The target is a DnaA N-terminal domain-containing protein from Heyndrickxia.

Target sequence: MENDALWQEVMEELKLSIEPNALKTWFKHARIHRIDKSEMVIYATNEFAADWMRKHFLQDVKSAVKKVLPTIDKVKISYEENSQEQKGV

Starting nanobody, numbered sequentially rather than by an antibody scheme: QVQLVESGGGLVQAGGSLRLSCAASGSTSGIYFMGWYRQAPGKQRDFLAVINRRLNSAYADSVKGRFTISRDNAKNTAYLQMNSLKVEDTAVYYCAAEEFSEDSPAYWGQGTQVTVSS

Structure prediction before any mutation:
């Protein structure tokens, strides 16, 4: 299954636990960067979004990921350093 | 440990502007995020805007282009400039502050009433 399809399944799970306006604001351009064995790395829009998502949604993301892909033991939320978006959201 | 005091609320005509202030006091050196929320009667509290210590900001789609968050780190104060106000903006506006640590709680102000009349 492609990472984009997996991410959409994770997003469907997140809709069950995260308020819709918050989900739209903070996960707008979030994507799976890579999966290595039991670790998933998720890229947020930028550093600011990653910081906010780690503080507010990390447990929701971990739970949603575990339901979609039960072999994942670790989730990292990071960002691509050369993101086109400014450092805001 | 941290106290937040909002000010600047009041009555304003539709199309008008208001500027809210949120002054933080106490153990303020750890504050990383400062943000604004609002709650209308019978509705859930809505996120509006947040700004980090590096002055990067994020906005809810509903207020982009009309509201601007800013922050003075030396005064430990955040501001919300609200332009083109609508009757639908009527609510109690709350300031929140958060430390960077994932385990730290949020600090909340008592709220300030904003009423937009037609």
């Amino acid at each position: 299954m492609e990472n984009d399809a997996l991410w959409q399944e994770v997003m469907e799970e997140l809709k069950l636990s995260i308020e819709p306006n918050a989900l739209k604001t903070w996960f707008k351009h979030a994507r799976i960067h890579r999966i290595d064995k039991s670790e998933m790395v998720i890229y947020a829009t930028n550093e600011f979004a990653a910081d906010w998502m780690r503080k507010h949604f990390l447990q929701d993301v971990k739970s949603a990921v575990k339901k979609v892909l039960p072999t994942i033991d670790k989730v990292k939320i990071s960002y691509e350093e050369n993101s086109q978006e400014q450092k805001g959201v | 440990q941290v106290q937040l005091v909002e000010s600047g609320g009041g009555l304003v005509q539709a199309g008008g502007s208001l500027r809210l202030s949120c002054a933080a006091s106490g153990s303020t050196s750890g504050i990383y995020f400062m943000g604004w929320y609002r709650q209308a009667p019978g509705k859930q509290r809505d996120f509006l805007a947040v700004i980090n210590r590096r002055l990067n900001s994020a906005y809810a789609d509903s207020v982009k282009g009309r509201f601007t968050i800013s922050r003075d780190n030396a005064k430990n104060t955040a501001y919300l400039q609200m332009n083109s106000l609508k009757v639908e903006d009527t609510a109690v506006y709350y300031c929140a502050a958060e430390e960077f640590s994932e385990d730290s709680p949020a600090y909340w102000g008592q709220g300030t009433q904003v009423t937009v009349s037609s």

Every structure and outcome here is a prediction, reached by computation and not by experiment.

Would you expect S104->T, in CDR3, to loosen this binder's hold on the target? No, the predicted hold is about the same. S104 hydrogen-bonds to the target's K55, including through a backbone contact, and threonine keeps both the hydroxyl and the bonds. Its extra methyl adds no evident benefit, so the starting design remains the running best.

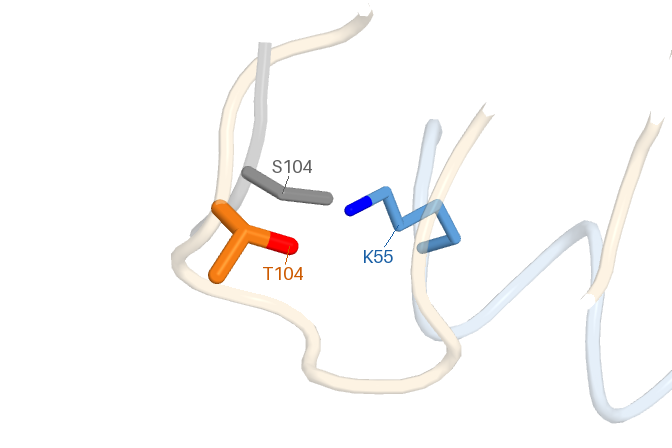
S104->T beside the target's K55, with the old side chain in gray, the new one in orange and target residues in blue. Dashes in these pictures mark polar contacts in a single prediction; a bond that most other predictions lack is treated as absent in the text.

Would S57->T, in CDR2, be a step backward? No, in the model it is more like standing still. The binder's backbone here hydrogen-bonds to the backbone of the target's V89 with either residue, and a bond between main chains need not care about one added methyl. S57 stays.

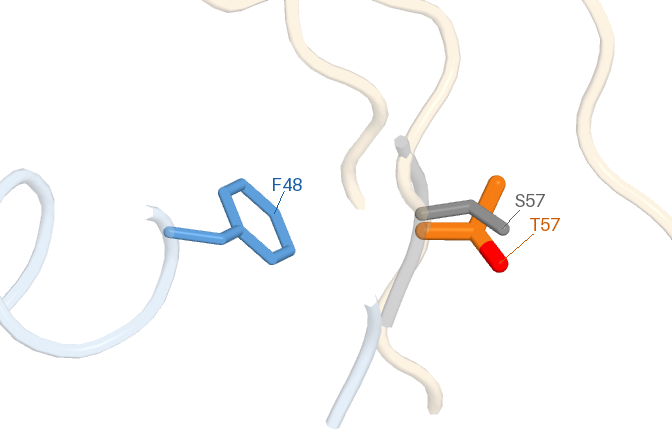
S57->T beside the target's F48.

What does N56->Q, next door in CDR2, do to affinity? It raises the predicted affinity. Asparagine lies against the target's K87, whereas glutamine, one carbon longer, rests on the target's F48. Elsewhere in the binder, E98 gains contact with target W52, and Y32 loses its hydrogen bond to target D51. The added reach plausibly lets the side chain meet an aromatic surface while keeping a polar tip. This design becomes the running best.

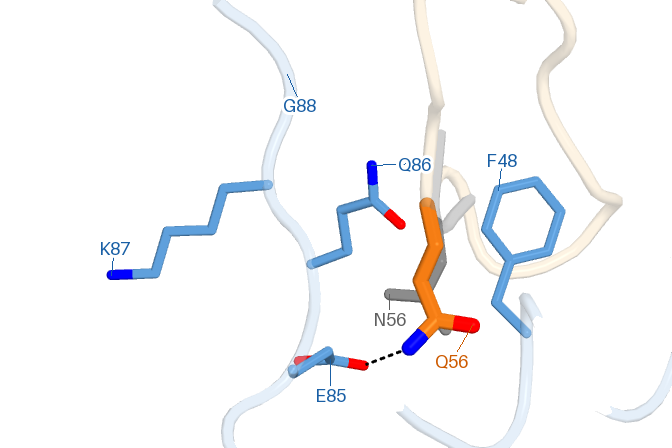
N56->Q among the target's F48, E85, Q86, K87 and G88.

Does Q56->L impair binding? Yes, predicted binding is severely impaired. With the target's F48 as its neighbor, a greasy leucine might seem a natural fit, yet the model can no longer place the binder reliably. That leaves no new contacts to interpret, though it suggests the amide matters. Q56 is kept.

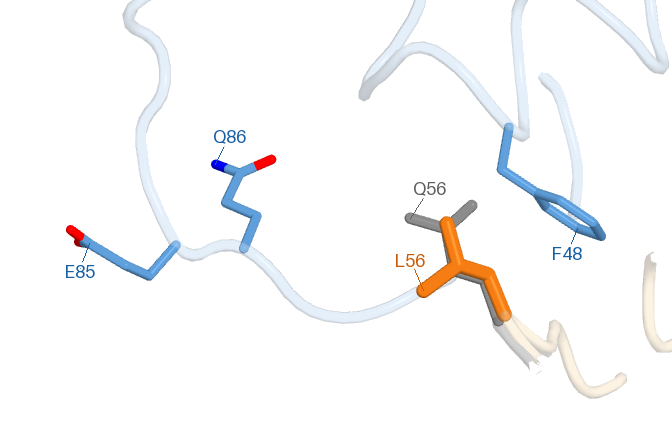
Q56->L with the target's F48, E85 and Q86.

Would you expect E102->G, in CDR3, to help this binder engage the target? No, it should hinder engagement. Glutamate lies along the target's R54 and K55, a negative side chain beside two positive ones, while glycine only grazes K55. Losing that surface and charge probably explains the result, and a floppier loop may contribute. E102 stays.

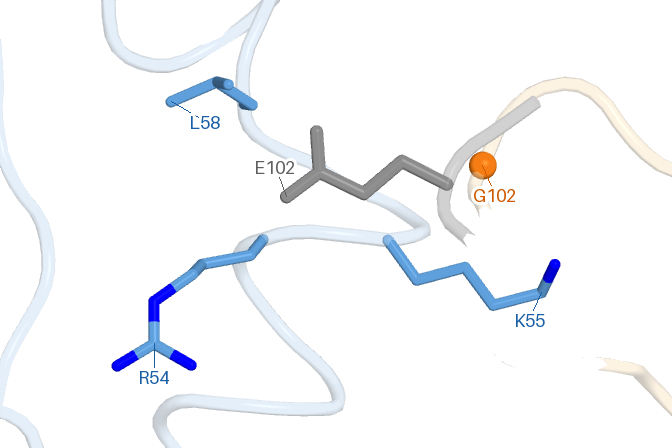
E102->G near the target's R54, K55 and L58.

Would you expect F33->P, in CDR1, to loosen the hold? Yes, the predicted hold loosens drastically. The binder's phenylalanine nestles among the target's F48, D51, W52 and K55, and with proline there is no trustworthy model of the complex. Proline removes the aromatic ring and constrains the backbone, and either change could be responsible. The edit is dropped.

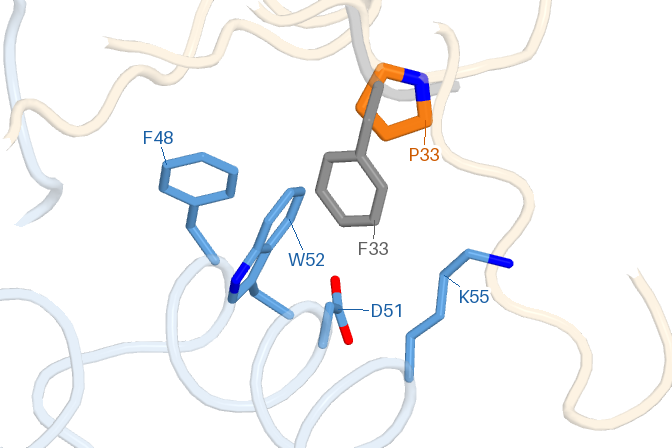
F33->P, laid onto the earlier design's pose, with the target's F48, D51, W52 and K55.

Would Y32->R, also in CDR1, be a step backward? Yes, a large one for predicted binding. In the running best, this tyrosine only brushes the target's D51. Arginine could in principle pair with that acid, but the binder's placement becomes uncertain. So faint a contact cannot explain the loss, and perhaps the ring supports the loop itself. Y32 remains.

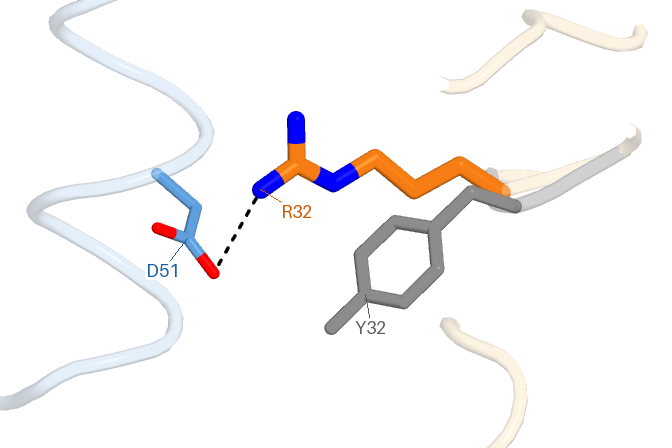
Y32->R beside the target's D51.

What does Y59->W, in CDR2, do to affinity? It leaves the predicted affinity about where it was. Tyrosine skims the target's T25 and V89, while tryptophan settles against its G88. In the binder's framework, F47 gains a backbone hydrogen bond to target E19, and A60 meets target N21. These additions bring no clear advantage, so the running best is unchanged.

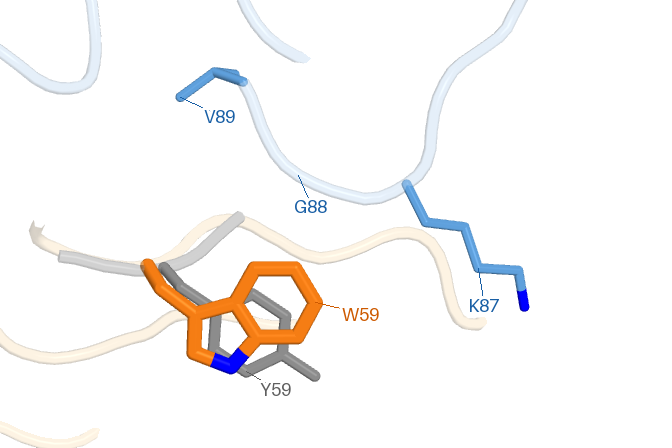
Y59->W near the target's K87, G88 and V89.

Does Q56->I impair binding? Yes, the model predicts a severe loss. Glutamine's contact with the target's F48 gives way to a complex too uncertain to read. Isoleucine is shaped differently from leucine but is equally unable to hydrogen-bond through its side chain, which points toward polarity as the missing property. Glutamine stays.

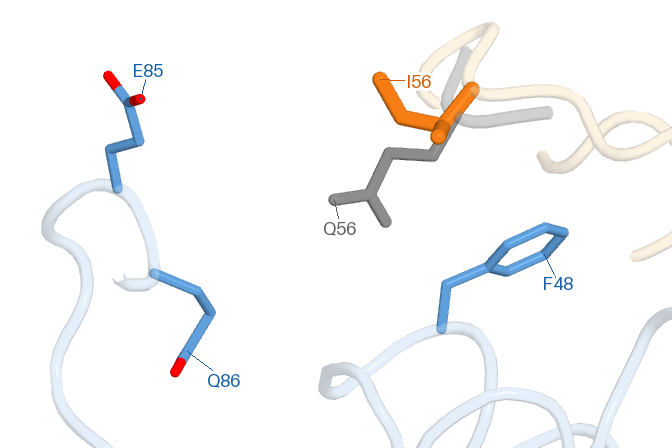
Q56->I with the target's F48, E85 and Q86.

Would you expect F33->I to help the binder engage? No, it should hinder engagement badly. In place of phenylalanine's contacts with the target's F48, D51, W52 and K55, we again have no dependable binding arrangement. Isoleucine is hydrophobic and lacks proline's backbone restriction, so the flat ring itself now looks important. The edit is set aside.

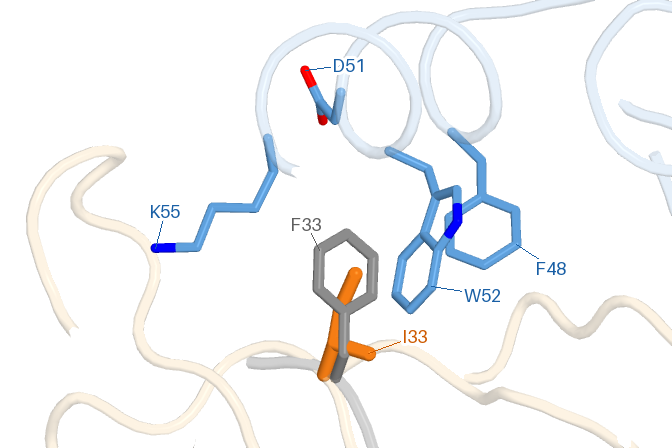
F33->I among the target's F48, D51, W52 and K55.

Would you expect Q56->V to loosen the hold? Yes, the predicted hold is far weaker. Valine is shorter than the glutamine that reaches the target's F48, and the model cannot settle on where the binder sits. Leucine, isoleucine and valine all fare this way, whereas both amides support a complex. This position, near the target's polar C-terminal tail, appears to need a polar side chain, and it keeps Q56.

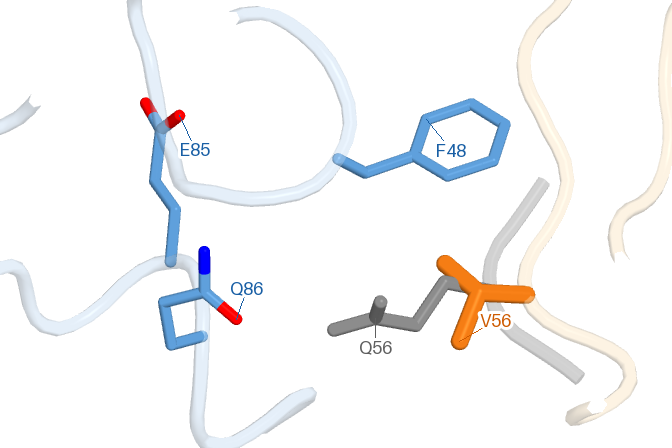
Q56->V with the target's F48, E85 and Q86.

Would Y32->F be a step backward? Yes, predicted binding worsens, though less than with arginine. Removing the hydroxyl turns a light touch on the target's D51 into no consistent contact, and the binder's E98 loses its contact with target W52. Taken together, the two edits at this position suggest that ring and hydroxyl both contribute, so tyrosine is retained.

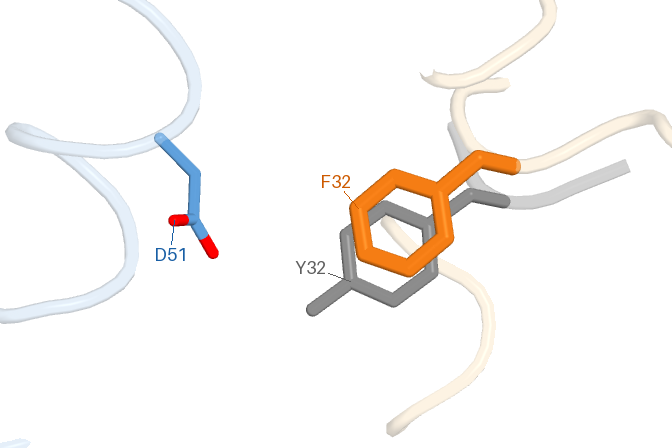
Y32->F beside the target's D51.

What does F33->M do to affinity? It sharply reduces the predicted affinity. Methionine still reaches the target's F48 and W52 but gives up D51 and K55. Other binder residues lose out too: D61 its salt bridge to target K24, E98 its contact with W52, and F100 its contact with D51. A flexible chain apparently cannot seat the binder as a rigid ring does, and the edit is discarded.

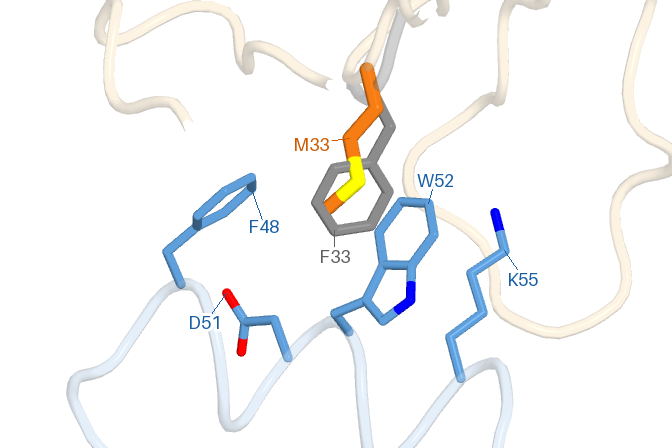
F33->M among the target's F48, D51, W52 and K55.

Does S57->K impair binding? No, predicted binding is left much as it was. In the running best, serine makes only glancing contact with the target's F48, Q86, K87 and G88. With lysine, the backbone hydrogen-bonds to the backbones of target K87 and V89, and the binder's F47 gains a backbone bond to target E19. Serine, threonine and lysine all perform similarly, which fits a position that works mainly through its main chain. S57 stays.

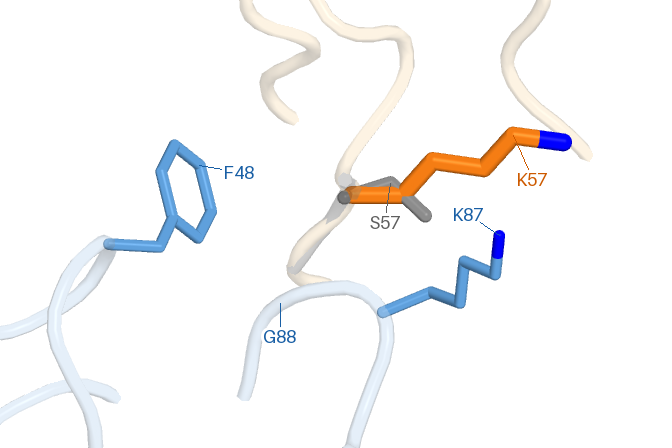
S57->K near the target's F48, K87 and G88.

Would you expect Y59->S to help the binder engage? Yes, it should help. Tyrosine skims the target's T25 and V89, and serine skims only T25, so the gain seems to lie elsewhere. The binder's F47 now makes backbone hydrogen bonds to target E19 and N21, and its A60 rests against N21. Tryptophan brought these same contacts except the bond to N21, so removing the ring may let the framework settle more snugly. This becomes the running best.

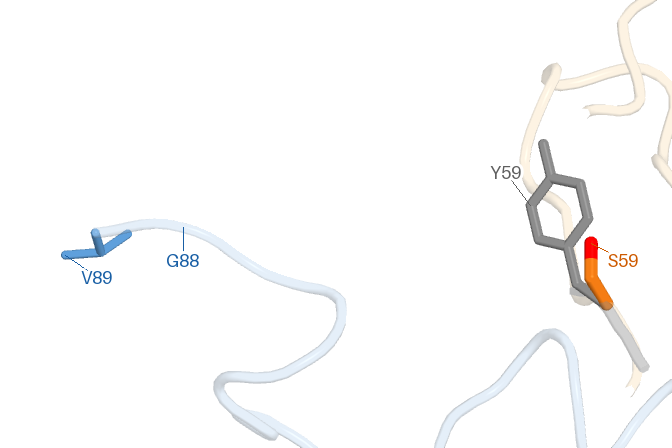
Y59->S near the target's G88 and V89.

Would you expect S59->T to loosen the hold? No, it tightens the predicted hold, and threonine enters the running best. Either residue makes only slight contact with the target's T25. Nearby, the binder's Q56 gains contact with target K87, and S57 recovers its backbone bond to target V89. Against that, binder V50 loses target F48, E102 loses a salt bridge to target R54, and K64 comes close to the similarly charged target K28. Threonine favors extended strands and may steady this one, though such mixed changes leave the reason open.

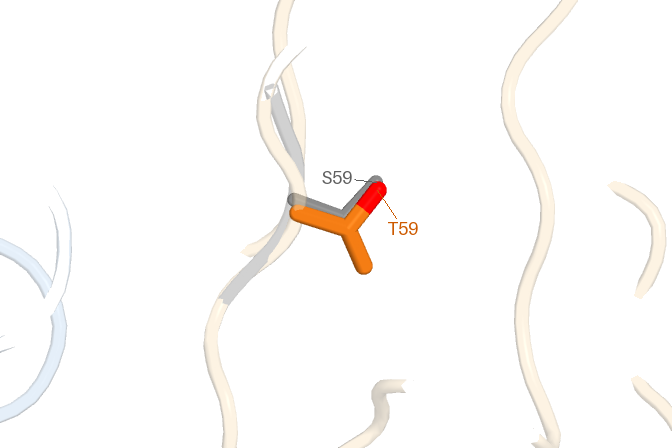
S59->T, with no target residue close enough to be drawn.

Would F33->Y be a step backward? No, it is a predicted step forward, and the running best takes it up. Phenylalanine at this stage touches the target's F48, W52 and K55, while tyrosine keeps firm contact only with W52. The binder's R54 also loses its salt bridge to target E47, so the contacts do not explain the improvement. What we can say is that tyrosine preserves the aromatic ring that proline, isoleucine and methionine lack.

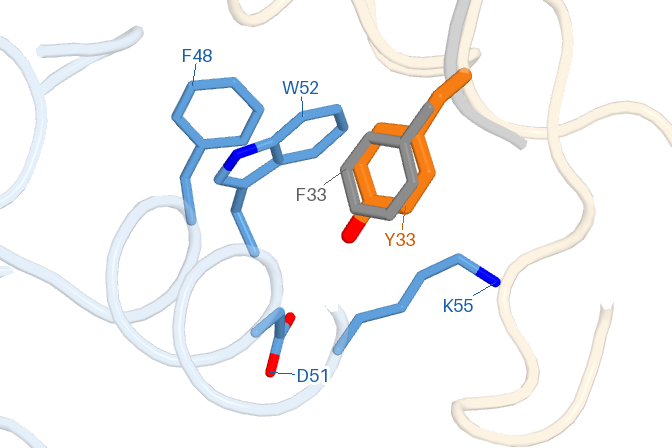
F33->Y among the target's F48, D51, W52 and K55.

What does V50->F, in CDR2, do to affinity? It reduces the predicted affinity. Both side chains sit against the target's W26 and W52. The binder gains contacts from Y33 to target F48 and from F47 to target N21, and its R54 pairs with target E47 again. But A58 loses target F48, and S104 loses its backbone bond to target K55. The larger ring probably shifts the binder in a space that valine already fills well, so V50 stays.

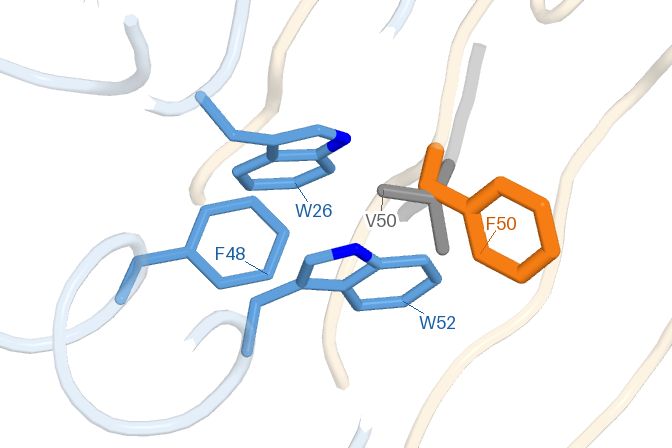
V50->F with the target's W26, F48 and W52.

Does N52->S, in CDR2, impair binding? No, predicted binding is essentially intact. Serine touches the target's F48 just as asparagine does. The binder's D61 picks up contact with target K24, while its A58 loses contact with F48. Either small polar residue seems to serve, and with no clear gain N52 is kept.

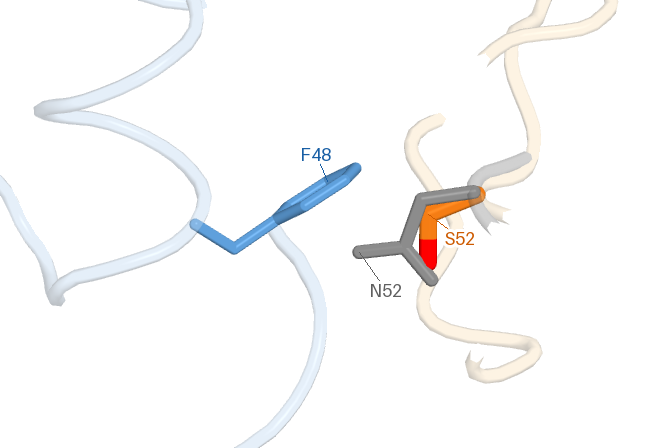
N52->S beside the target's F48.

The best design overall therefore carries F33->Y + N56->Q + Y59->T, the last reached by way of serine. It is predicted to bind far better than the starting nanobody, and its interface is modelled with confidence.

Final sequence: QVQLVESGGGLVQAGGSLRLSCAASGSTSGIYYMGWYRQAPGKQRDFLAVINRRLQSATADSVKGRFTISRDNAKNTAYLQMNSLKVEDTAVYYCAAEEFSEDSPAYWGQGTQVTVSS

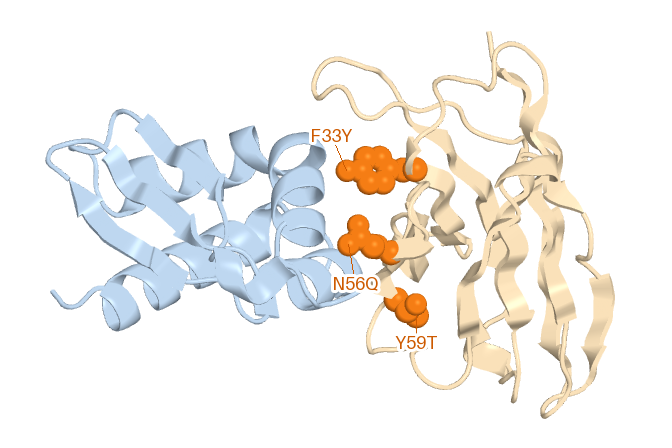
The whole final complex, with the target in pale blue, the binder in pale orange and the side chains that differ from the start as orange spheres.

So what does this target want from a binder? The predictions favor a close fit over its aromatic W26, F48 and W52, which the binder covers with Y33, F47, V50, N52, Q56 and A58. Position 33 needs an aromatic ring, with tyrosine ahead of phenylalanine. Position 50 does better with compact valine than with phenylalanine, and position 56 calls for a polar amide, preferably glutamine.

Beside that patch, the target's K55 gathers the CDR3 loop, forming a salt bridge with E98 and hydrogen bonds with E99, S101 and S104, while E102 lies along it and target R54. The predictions favor keeping that glutamate, and also keeping tyrosine at binder position 32 despite its light contact. On the other flank, S57 pairs its backbone with the target's K87 and V89, and the framework meets the target's E19, N21 and K28. Here a small hydroxyl-bearing residue at binder position 59, especially threonine, does better than a large ring. Positions 52, 57 and 104 tolerate the substitutions tried.

The changes that the predictions most strongly disfavor are a branched hydrophobic residue at binder position 56, a nonaromatic residue at 33 and arginine at 32.